# Shaping a minibinder against a bacterial COQ10 START domain protein

A lone tryptophan sat on a loop of the target site, in a surface otherwise rich in phenylalanines and aliphatic side chains and dotted with arginines. The target was a bacterial coenzyme Q-binding protein COQ10 START domain-containing protein, and the binder had 64 residues, forming an N-terminal loop and two helices. All structures and binding effects described here were computed, and none was measured.

Target sequence: MATVRKSALVPYSAAQMFDLVYDVGAYPQFLPWCKSARVISESAEQICGQIEVSRMGIHQTFSTCNHYERPGRMSINLLDGPFRKLVGGWRFTELREDASKVELELDFEFSGRLIDKAFGTVFNQIANTLVDAFCKRADEVYRD

Starting binder: SPPSYDALSEEQQEEFLEFAEEALAKVEELLEQEEDPEKKGEIALAFFLAMMQKMQELIDQSQQ

Computed backbone of the complex, before any changes:
């Protein structure tokens, strides 16, 4: 089991940042590697989505069912893929009415061998990319 | 549950891990040389997708 954690302080409320992450259907608008995204099902406590990821001619489809508690958290549970385990979550901590802390944690296990820890470098970069993308999206949607 | 590393034969698991170790060494070298955070993210994503593709290829072989 290996864990990656990334965070950012943003001049937006926890609810504003949660709503960007929750809006799975908007992901193709600002994530260039995301070709399509749709909500499969939605309830008061859970949202399931499917995204198609494409980069360098490689295409993969991912499905997740994420439990959430607006505005403070949303879990990540990857339903398919090559991992023994890929889970994690977003946390949004209100610092002020117009400022929050955004945190992403990813916990993964590929094989249970030592190579799992070596994947940490790759997942650190992926987590950085995700946090940065949503912070930039917040500027597009909420600034002005 | 969906196909995963555990669904592969022992020989396929070793083939996947050998591929992963070689690819990981290359990606770590690329990430060390790259200074642009956006390009680092693309390199990491490309590696992740290559691993997913390799896994799918091995799973497809088992169904043949």
């Amino acid at each position: 089991m290996a864990t990656v954690r990334k965070s950012a302080l943003v001049p937006y409320s926890a609810a504003q940042m949660f709503d960007l992450v929750y809006d799975v259907g908007a992901y193709p608008q600002f994530l260039p590697w995301c070709k399509s995204a749709r909500v499969i099902s939605e309830s008061a406590e859970q949202i399931c989505g499917q995204i198609e990821v494409s980069r360098m001619g490689i295409h993969q489809t991912f499905s997740t069912c994420n439990h959430y508690e607006r505005p403070g958290r949303m879990s990540i549970n990857l339903l398919d893929g090559p991992f023994r385990k890929l889970v994690g979550g977003w946390r949004f901590t209100e610092l002020r009415e117009d400022a929050s802390k955004v945190e992403l944690e990813l916990d993964f296990e590929f094989s249970g061998r030592l190579i799992d820890k070596a994947f940490g470098t790759v997942f650190n970069q992926i987590a950085n990319t995700l946090v940065d993308a949503f912070c930039k999206r917040a500027d597009e949607v909420y600034r002005d | 549950s969906p196909p995963s590393y555990d669904a592969l034969s022992e020989e396929q698991q070793e083939e996947f891990l050998e591929f992963a170790e070689e690819a990981l060494a290359k990606v770590e070298e690329l990430l060390e040389q790259e200074e642009d955070p956006e390009k680092k993210g693309e390199i990491a994503l490309a590696f992740f997708l290559a691993m997913m593709q390799k896994m799918q290829e091995l799973i497809d072989q088992s169904q043949q």

Each variant carried a few binder substitutions and was compared with its parent, the best design up to that point.

## Helix 2 and the N-terminal loop

The first variant combined P3L, E42Q and D60Y. Binder P3 had grazed target G81 and P82, E42 had formed a salt bridge with target R55, and D60 had no lasting contact. The ranking was essentially unchanged. Binder L3 rested on target D80, Y60 stayed free, and Q42 hydrogen-bonded to target R55, suggesting that a neutral polar partner could stand in for the acid.

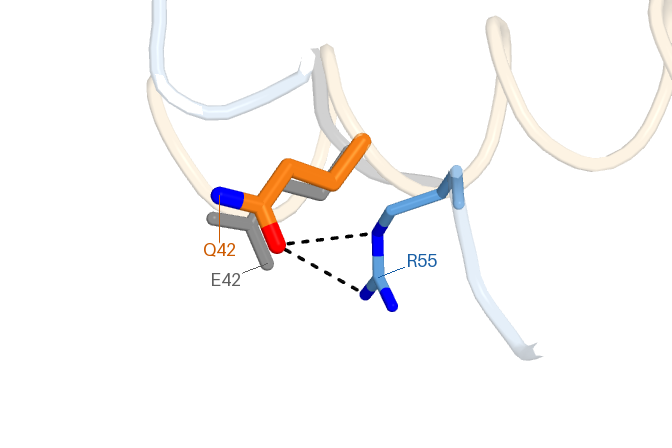
E42Q beside target R55, with the old side chain in gray, the new one in orange and the target in blue. Each close-up shows one of several predicted models, with close polar atoms joined by dashes; the discussion ignores those that don't recur across predictions.

P3L was next joined by G41L and E42R, on helix 2, where G41 had only brushed target Q125 and T129. This variant was predicted to bind more weakly. Binder L41 reached target I126 and T129, but R42 put a positive charge beside target R55, and neighboring contacts disappeared. Repulsion was a plausible cause, as was crowding where glycine had been.

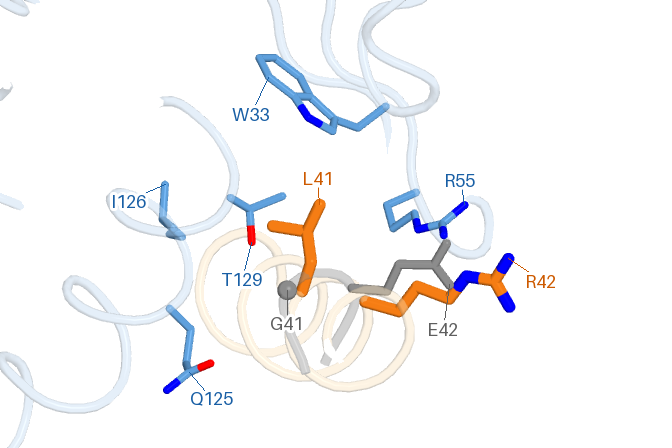
G41L and E42R with target W33, R55, Q125, I126 and T129.

P2R, G41Y and M52L came together. Binder P2 had lain against target L79 and D80, and M52 against target Q60, F62 and P82. The predicted effect was negative. Yet R2 hydrogen-bonded to the backbone of target R84, Y41 bonded to target W33, and L52 kept methionine's partners, so the contacts offered no clear explanation.

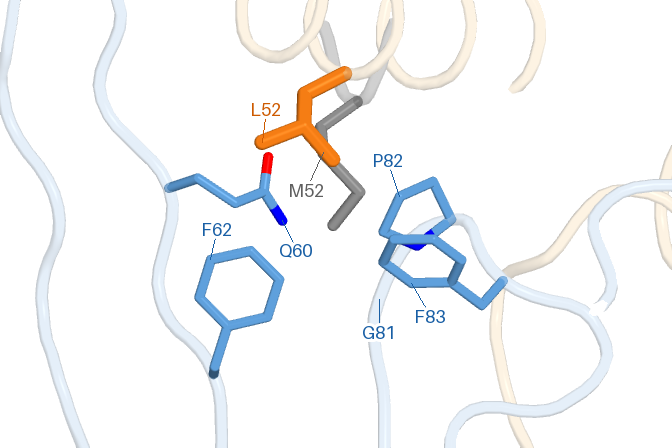
M52L among target Q60, F62, G81, P82 and F83.

## Helix 1 and the hydrophobic center

P2I replaced the same proline, while L17D changed a helix 1 leucine that had leaned on target R113. The variant ranked about level with the parent. Binder I2 made no steady contact, but D17 remained against target R113, whose positive charge may have made an acid tolerable.

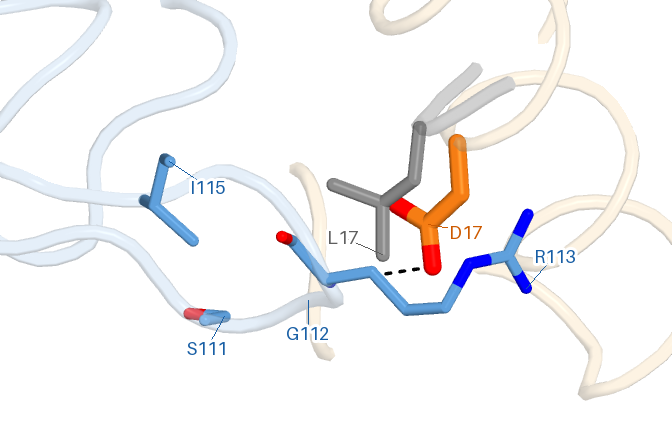
L17D near target S111, G112, R113 and I115.

F47M and F48H altered the middle of helix 2. Binder F47 had touched target F119 and V122, while F48 had nestled among target F62, F83, F123 and I126. The predicted effect was strongly negative, and the binder could not be placed reliably. Polar histidine probably suited that oily pocket poorly, although F47M may have contributed.

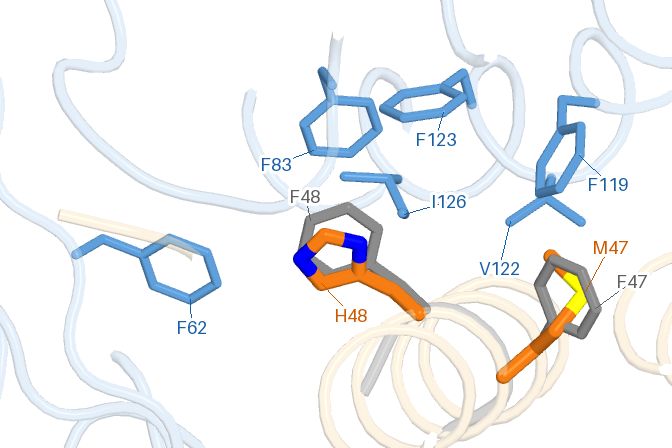
F48H and F47M laid onto the parent's pose, with target F62, F83, F119, V122, F123 and I126.

E42R returned with L49T, which shortened a leucine spanning target strand residues V53, S54, R55, I58 and Q60. The pair was expected to reduce affinity. Binder T49 scarcely reached target V53 and I58, and R42 hardly met target R55. Lost nonpolar coverage, the reversed charge or both could have been responsible.

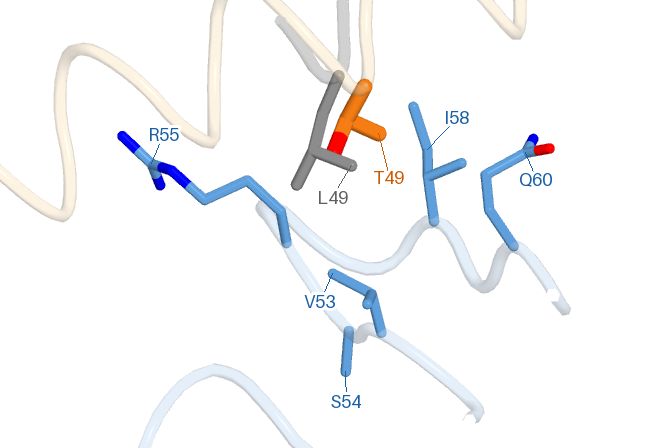
L49T facing target V53, S54, R55, I58 and Q60.

L24S, L31A and M51N exchanged hydrophobic residues for smaller or polar ones. Binder L24 had covered target A118 and F119, L31 had met target Q125, and M51 had also touched target F119. The variant ranked worse and gave no trustworthy pose. Stripping nonpolar surface from opposite the target's helical residues was the likely cost.

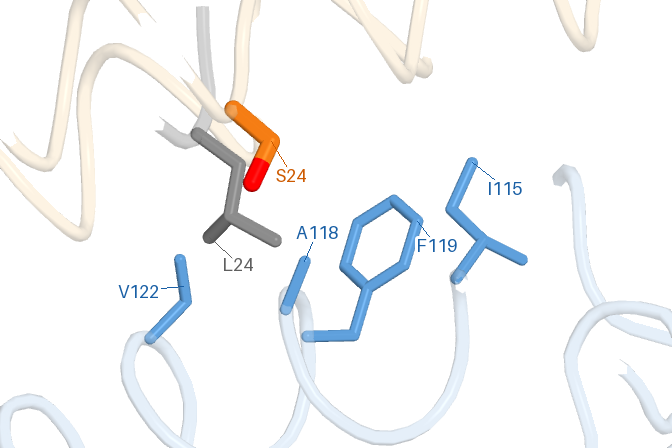
L24S with target I115, A118, F119 and V122.

A44Q enlarged an alanine facing target V122 and Q125, and M52T shortened the methionine beside target Q60, F62 and P82. Weaker binding was predicted. Binder Q44 kept its partners, while T52 traded target P82 for G81. Both replacements of M52 had now accompanied a setback, hinting that its long, flexible chain mattered, though neither was tested alone.

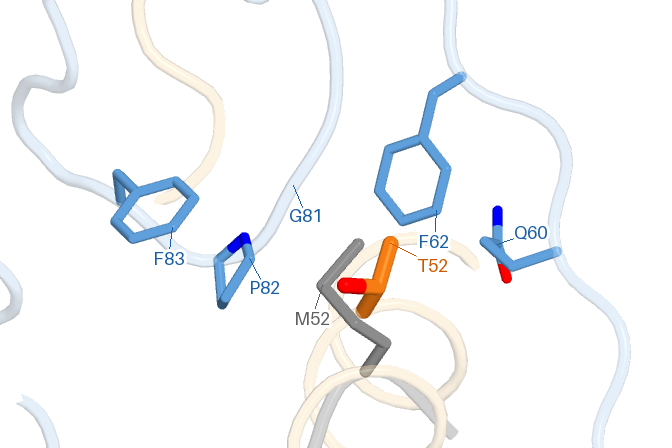
M52T beside target Q60, F62, G81, P82 and F83.

## The target strands around R55

S4W, A20V and L49E were tried together. Binder S4 had skimmed target G81 to F83, A20 had touched target F119, and L49 had lain across the strands. The predicted effect was negative. In a shifted pose, W4 met target P82 and F110, V20 met target I115, and E49 retained only target R55 and I58. Binder D6 also lost its salt bridge to target R84. A charge on the nonpolar strand patch, or tryptophan's bulk, may have displaced the binder.

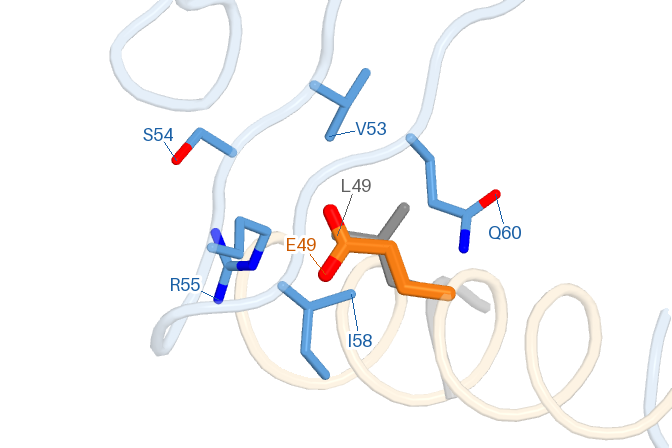
L49E with target V53, S54, R55, I58 and Q60.

A20V and A46V enlarged alanines that had contacted target F119 and M56, respectively. Predicted binding hardly moved. Binder V20 added target F110 and V46 added target R55, so both positions appeared to have room for valine without clear benefit.

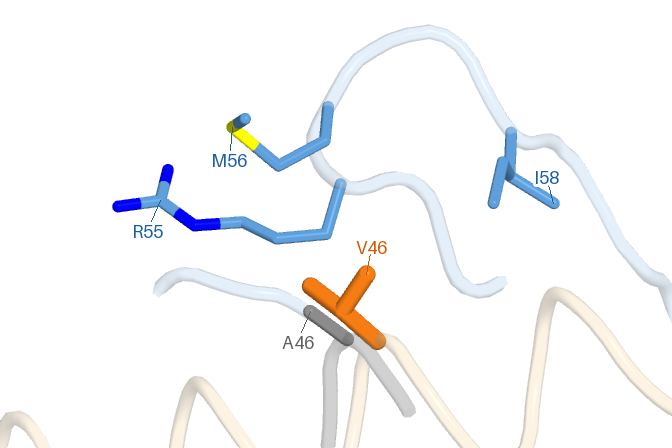
A46V near target R55, M56 and I58.

P3Y, L45I and A46Y followed. Binder P3 had sat loosely by target G81 and P82, L45 against target W33, V53 and R55, and A46 against target M56. This variant was predicted to bind more tightly and became the parent. Binder Y46 spread over target R55, M56 and I58, while I45 touched target W33 and I126. Y3 rested on target D80 and made a backbone hydrogen bond with target G81. The broad ring at 46 plausibly covered surface that alanine and valine could not, but the credit belonged to the whole set.

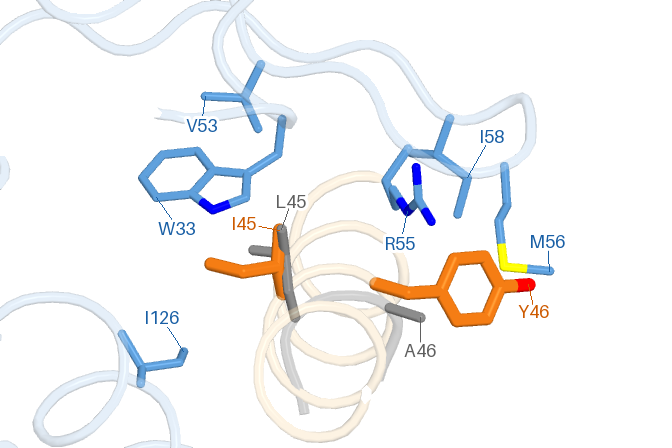
L45I and A46Y among target W33, V53, R55, M56, I58 and I126.

## Around the target's P82 loop

On this parent, S4H and Y5H replaced a serine lightly touching target G81 and F83 and a tyrosine lying on target S111. The predicted effect was neutral. Both histidines made only glancing contacts, which suggested that the tyrosine had contributed little.

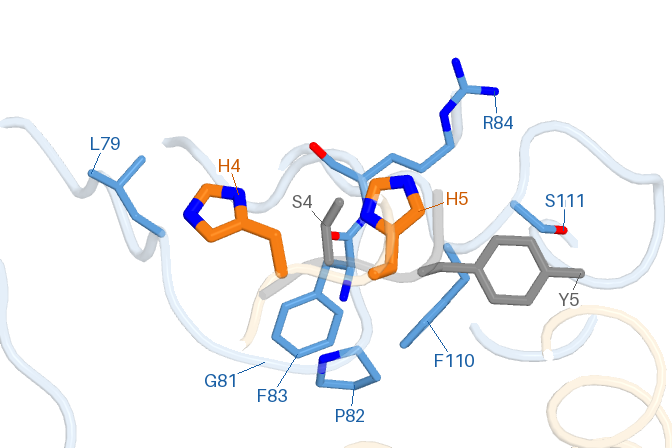
Y5H and S4H near target L79, G81, P82, F83, R84, F110 and S111.

S1T, L49F and M55F came next. Binder S1 had hydrogen-bonded to target L79 and D80, L49 had covered the strands, and M55 had touched target P82. The ranking stayed much the same. T1 lost the hydrogen bonds, F49 settled against target W33, V53, I58 and F62, and F55 met target G81 and P82. Position 49 seemed to accept another large hydrophobe more readily than threonine or glutamate.

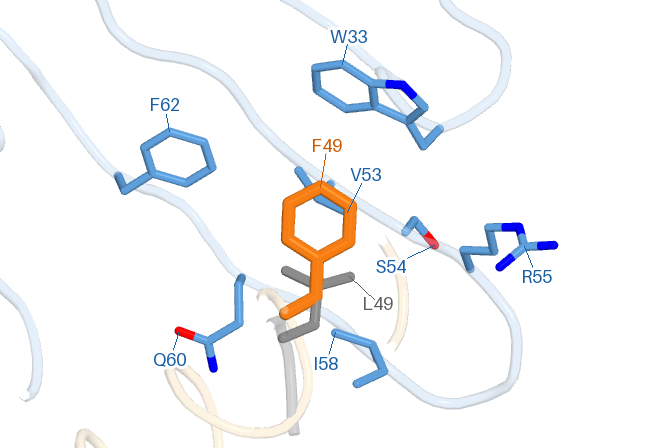
L49F with target W33, V53, S54, R55, I58, Q60 and F62.

Y5V and K40R changed residues that had rested on target S111 and Q125, respectively. The pair was expected to enhance affinity, and both were carried forward. Binder V5 tucked against target P82, F83 and R84, whereas R40 only grazed target Q125. Elsewhere, binder Y3, Q13 and E38 gained contacts with target R84, I115 and P32, in that order. A compact hydrophobe fitting the loop was the likelier explanation, although it was not isolated.

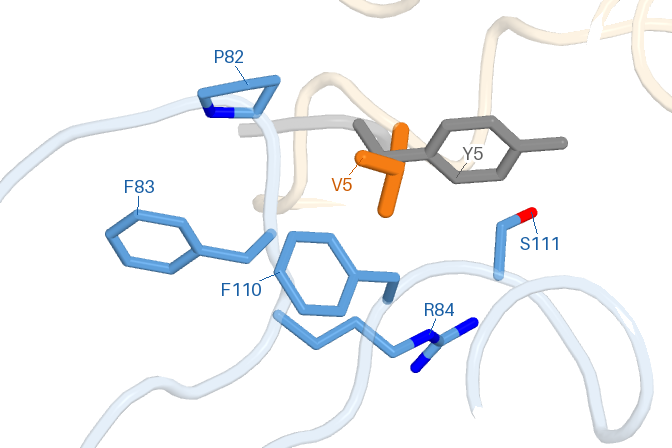
Y5V beside target P82, F83, R84, F110 and S111.

## The target's helical face

E28I replaced a helix 1 glutamate with no steady target contact, and R40K restored lysine where arginine had brushed target Q125. The variant ranked worse than its new parent. Binder I28 met target A118 and K40 regained target Q125, but the pose moved, separating binder Y3, V5 and Q13 from target R84, P82 and I115. The new contacts apparently did not repay those losses.

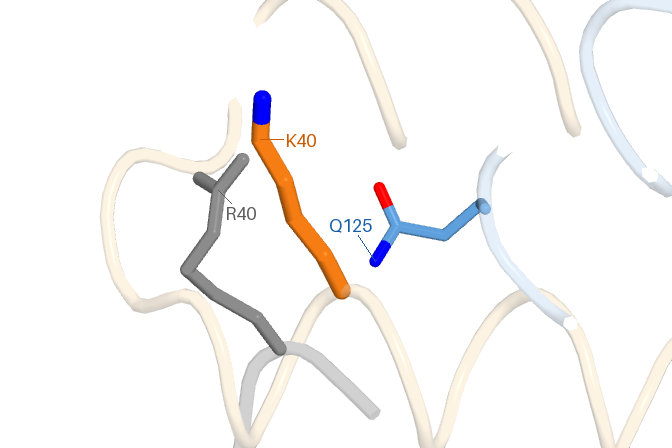
R40K next to target Q125.

E28I was then paired with S1D, at another position lacking a stable partner. The predicted effect was negative. Binder D1 stayed free and I28 lay on target A118 and T121, while a shift in pose removed the same loop and Q13 contacts. The repetition cast suspicion on E28I.

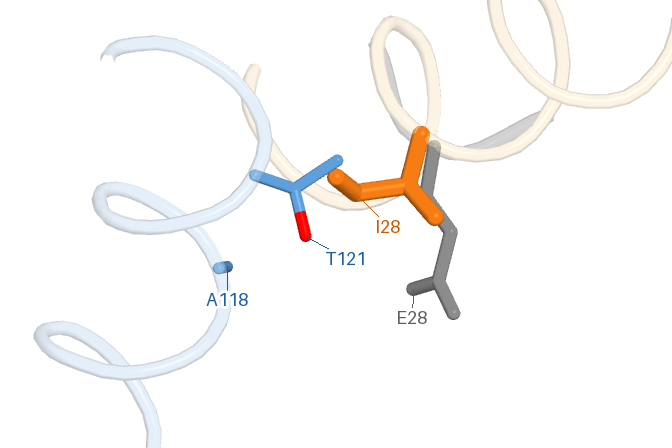
E28I with target A118 and T121, the parent laid onto the new pose.

Another variant combined S1D and E28I with L17D, whose leucine in this parent touched target L114 and I115. It was predicted to bind far more weakly. The binder shifted, with D17 hydrogen-bonding to target S111 and lying against target I115. Only L17D distinguished this variant from the preceding one, implicating it in the larger drop. Aspartate had been tolerated beside target R113, but here it probably cost useful hydrophobic packing.

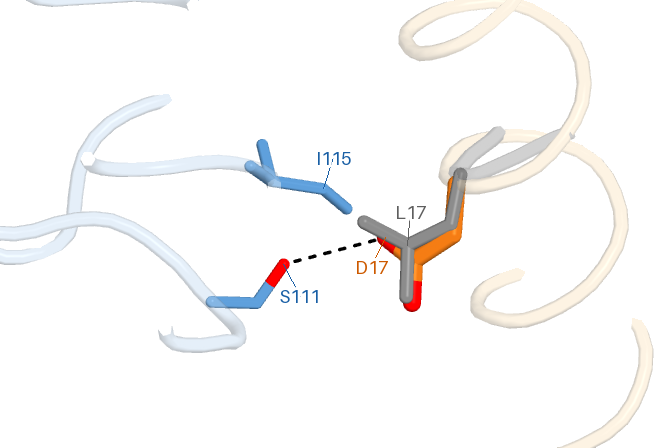
L17D with target S111 and I115, the parent laid onto the new pose.

E28I was also tested with L31M, at a leucine that had leaned on target Q125. Reduced affinity was predicted. Binder M31 added target V122 and I28 touched target A118, but the pose shifted again and binder Y3 and Q13 lost their former partners. Although never tried alone, isoleucine at 28 may have drawn helix 1 into a less favorable position.

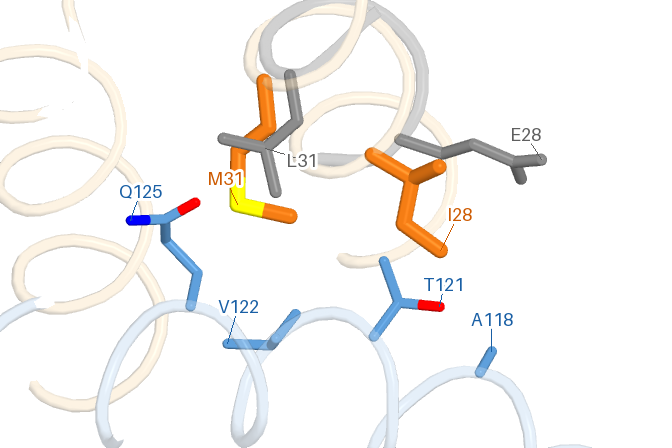
L31M and E28I with target A118, T121, V122 and Q125, the parent laid onto the new pose.

## The aromatic pocket and its neighboring loop

V5A trimmed the valine on target P82, F83 and R84, while F48Y added a hydroxyl to the ring among target F62, F119, V122, F123 and I126. The variant ranked worse. In an altered pose, A5 merely skimmed target G81, Y48 moved toward target P82, F83 and L86, and binder D6 lost its salt bridge. Either the loosened loop or the cost of burying a hydroxyl could have explained the result.

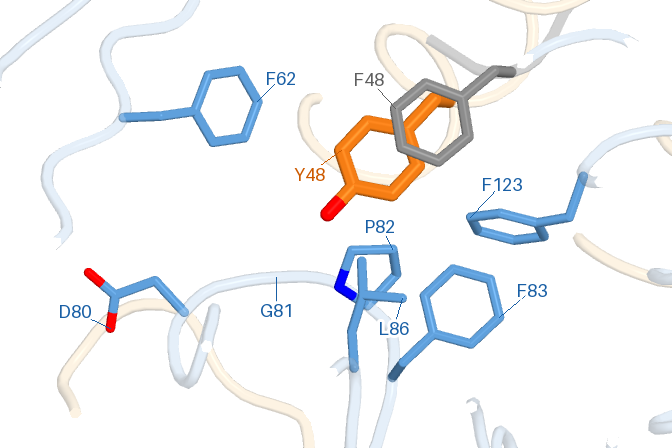
F48Y among target F62, D80, G81, P82, F83, L86 and F123.

## The interface as a whole

The best design carried P3Y, Y5V, K40R, L45I and A46Y. It ranked far better than the start, and its interface was predicted with confidence.

Final binder: SPYSVDALSEEQQEEFLEFAEEALAKVEELLEQEEDPEKRGEIAIYFFLAMMQKMQELIDQSQQ

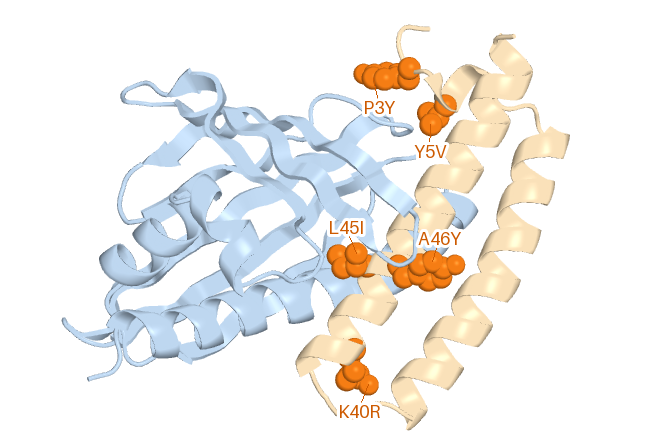
The final complex, with the target in pale blue, the binder in pale orange and side chains that differ from the start as orange spheres.

The predictions favored a hydrophobic face on binder helix 2: phenylalanine at 48 in the aromatic pocket, leucine or phenylalanine at 49 on the strands, and methionines at 51 and 52 near target F119. Beside them, the favored combination placed I45 against target W33 and Y46 across target R55, M56 and I58. In the binder's loop, Y3 and a compact V5 gathered around target R84, while L17, L24 and L31 lined the target's helical face. Binder acids D6, E38 and E42 paired with target R84, K136 and R55, though glutamine was tolerated at 42.

Since substitutions came in groups, the warnings remained inferences. The predictions favored avoiding polar groups at binder positions 48 and 49, a positive charge at 42, bulk at 41, isoleucine at 28, and small or polar replacements for well-packed leucines and methionines. Added contacts alone did not ensure a better ranking, especially when the binder moved out of its pose in making them.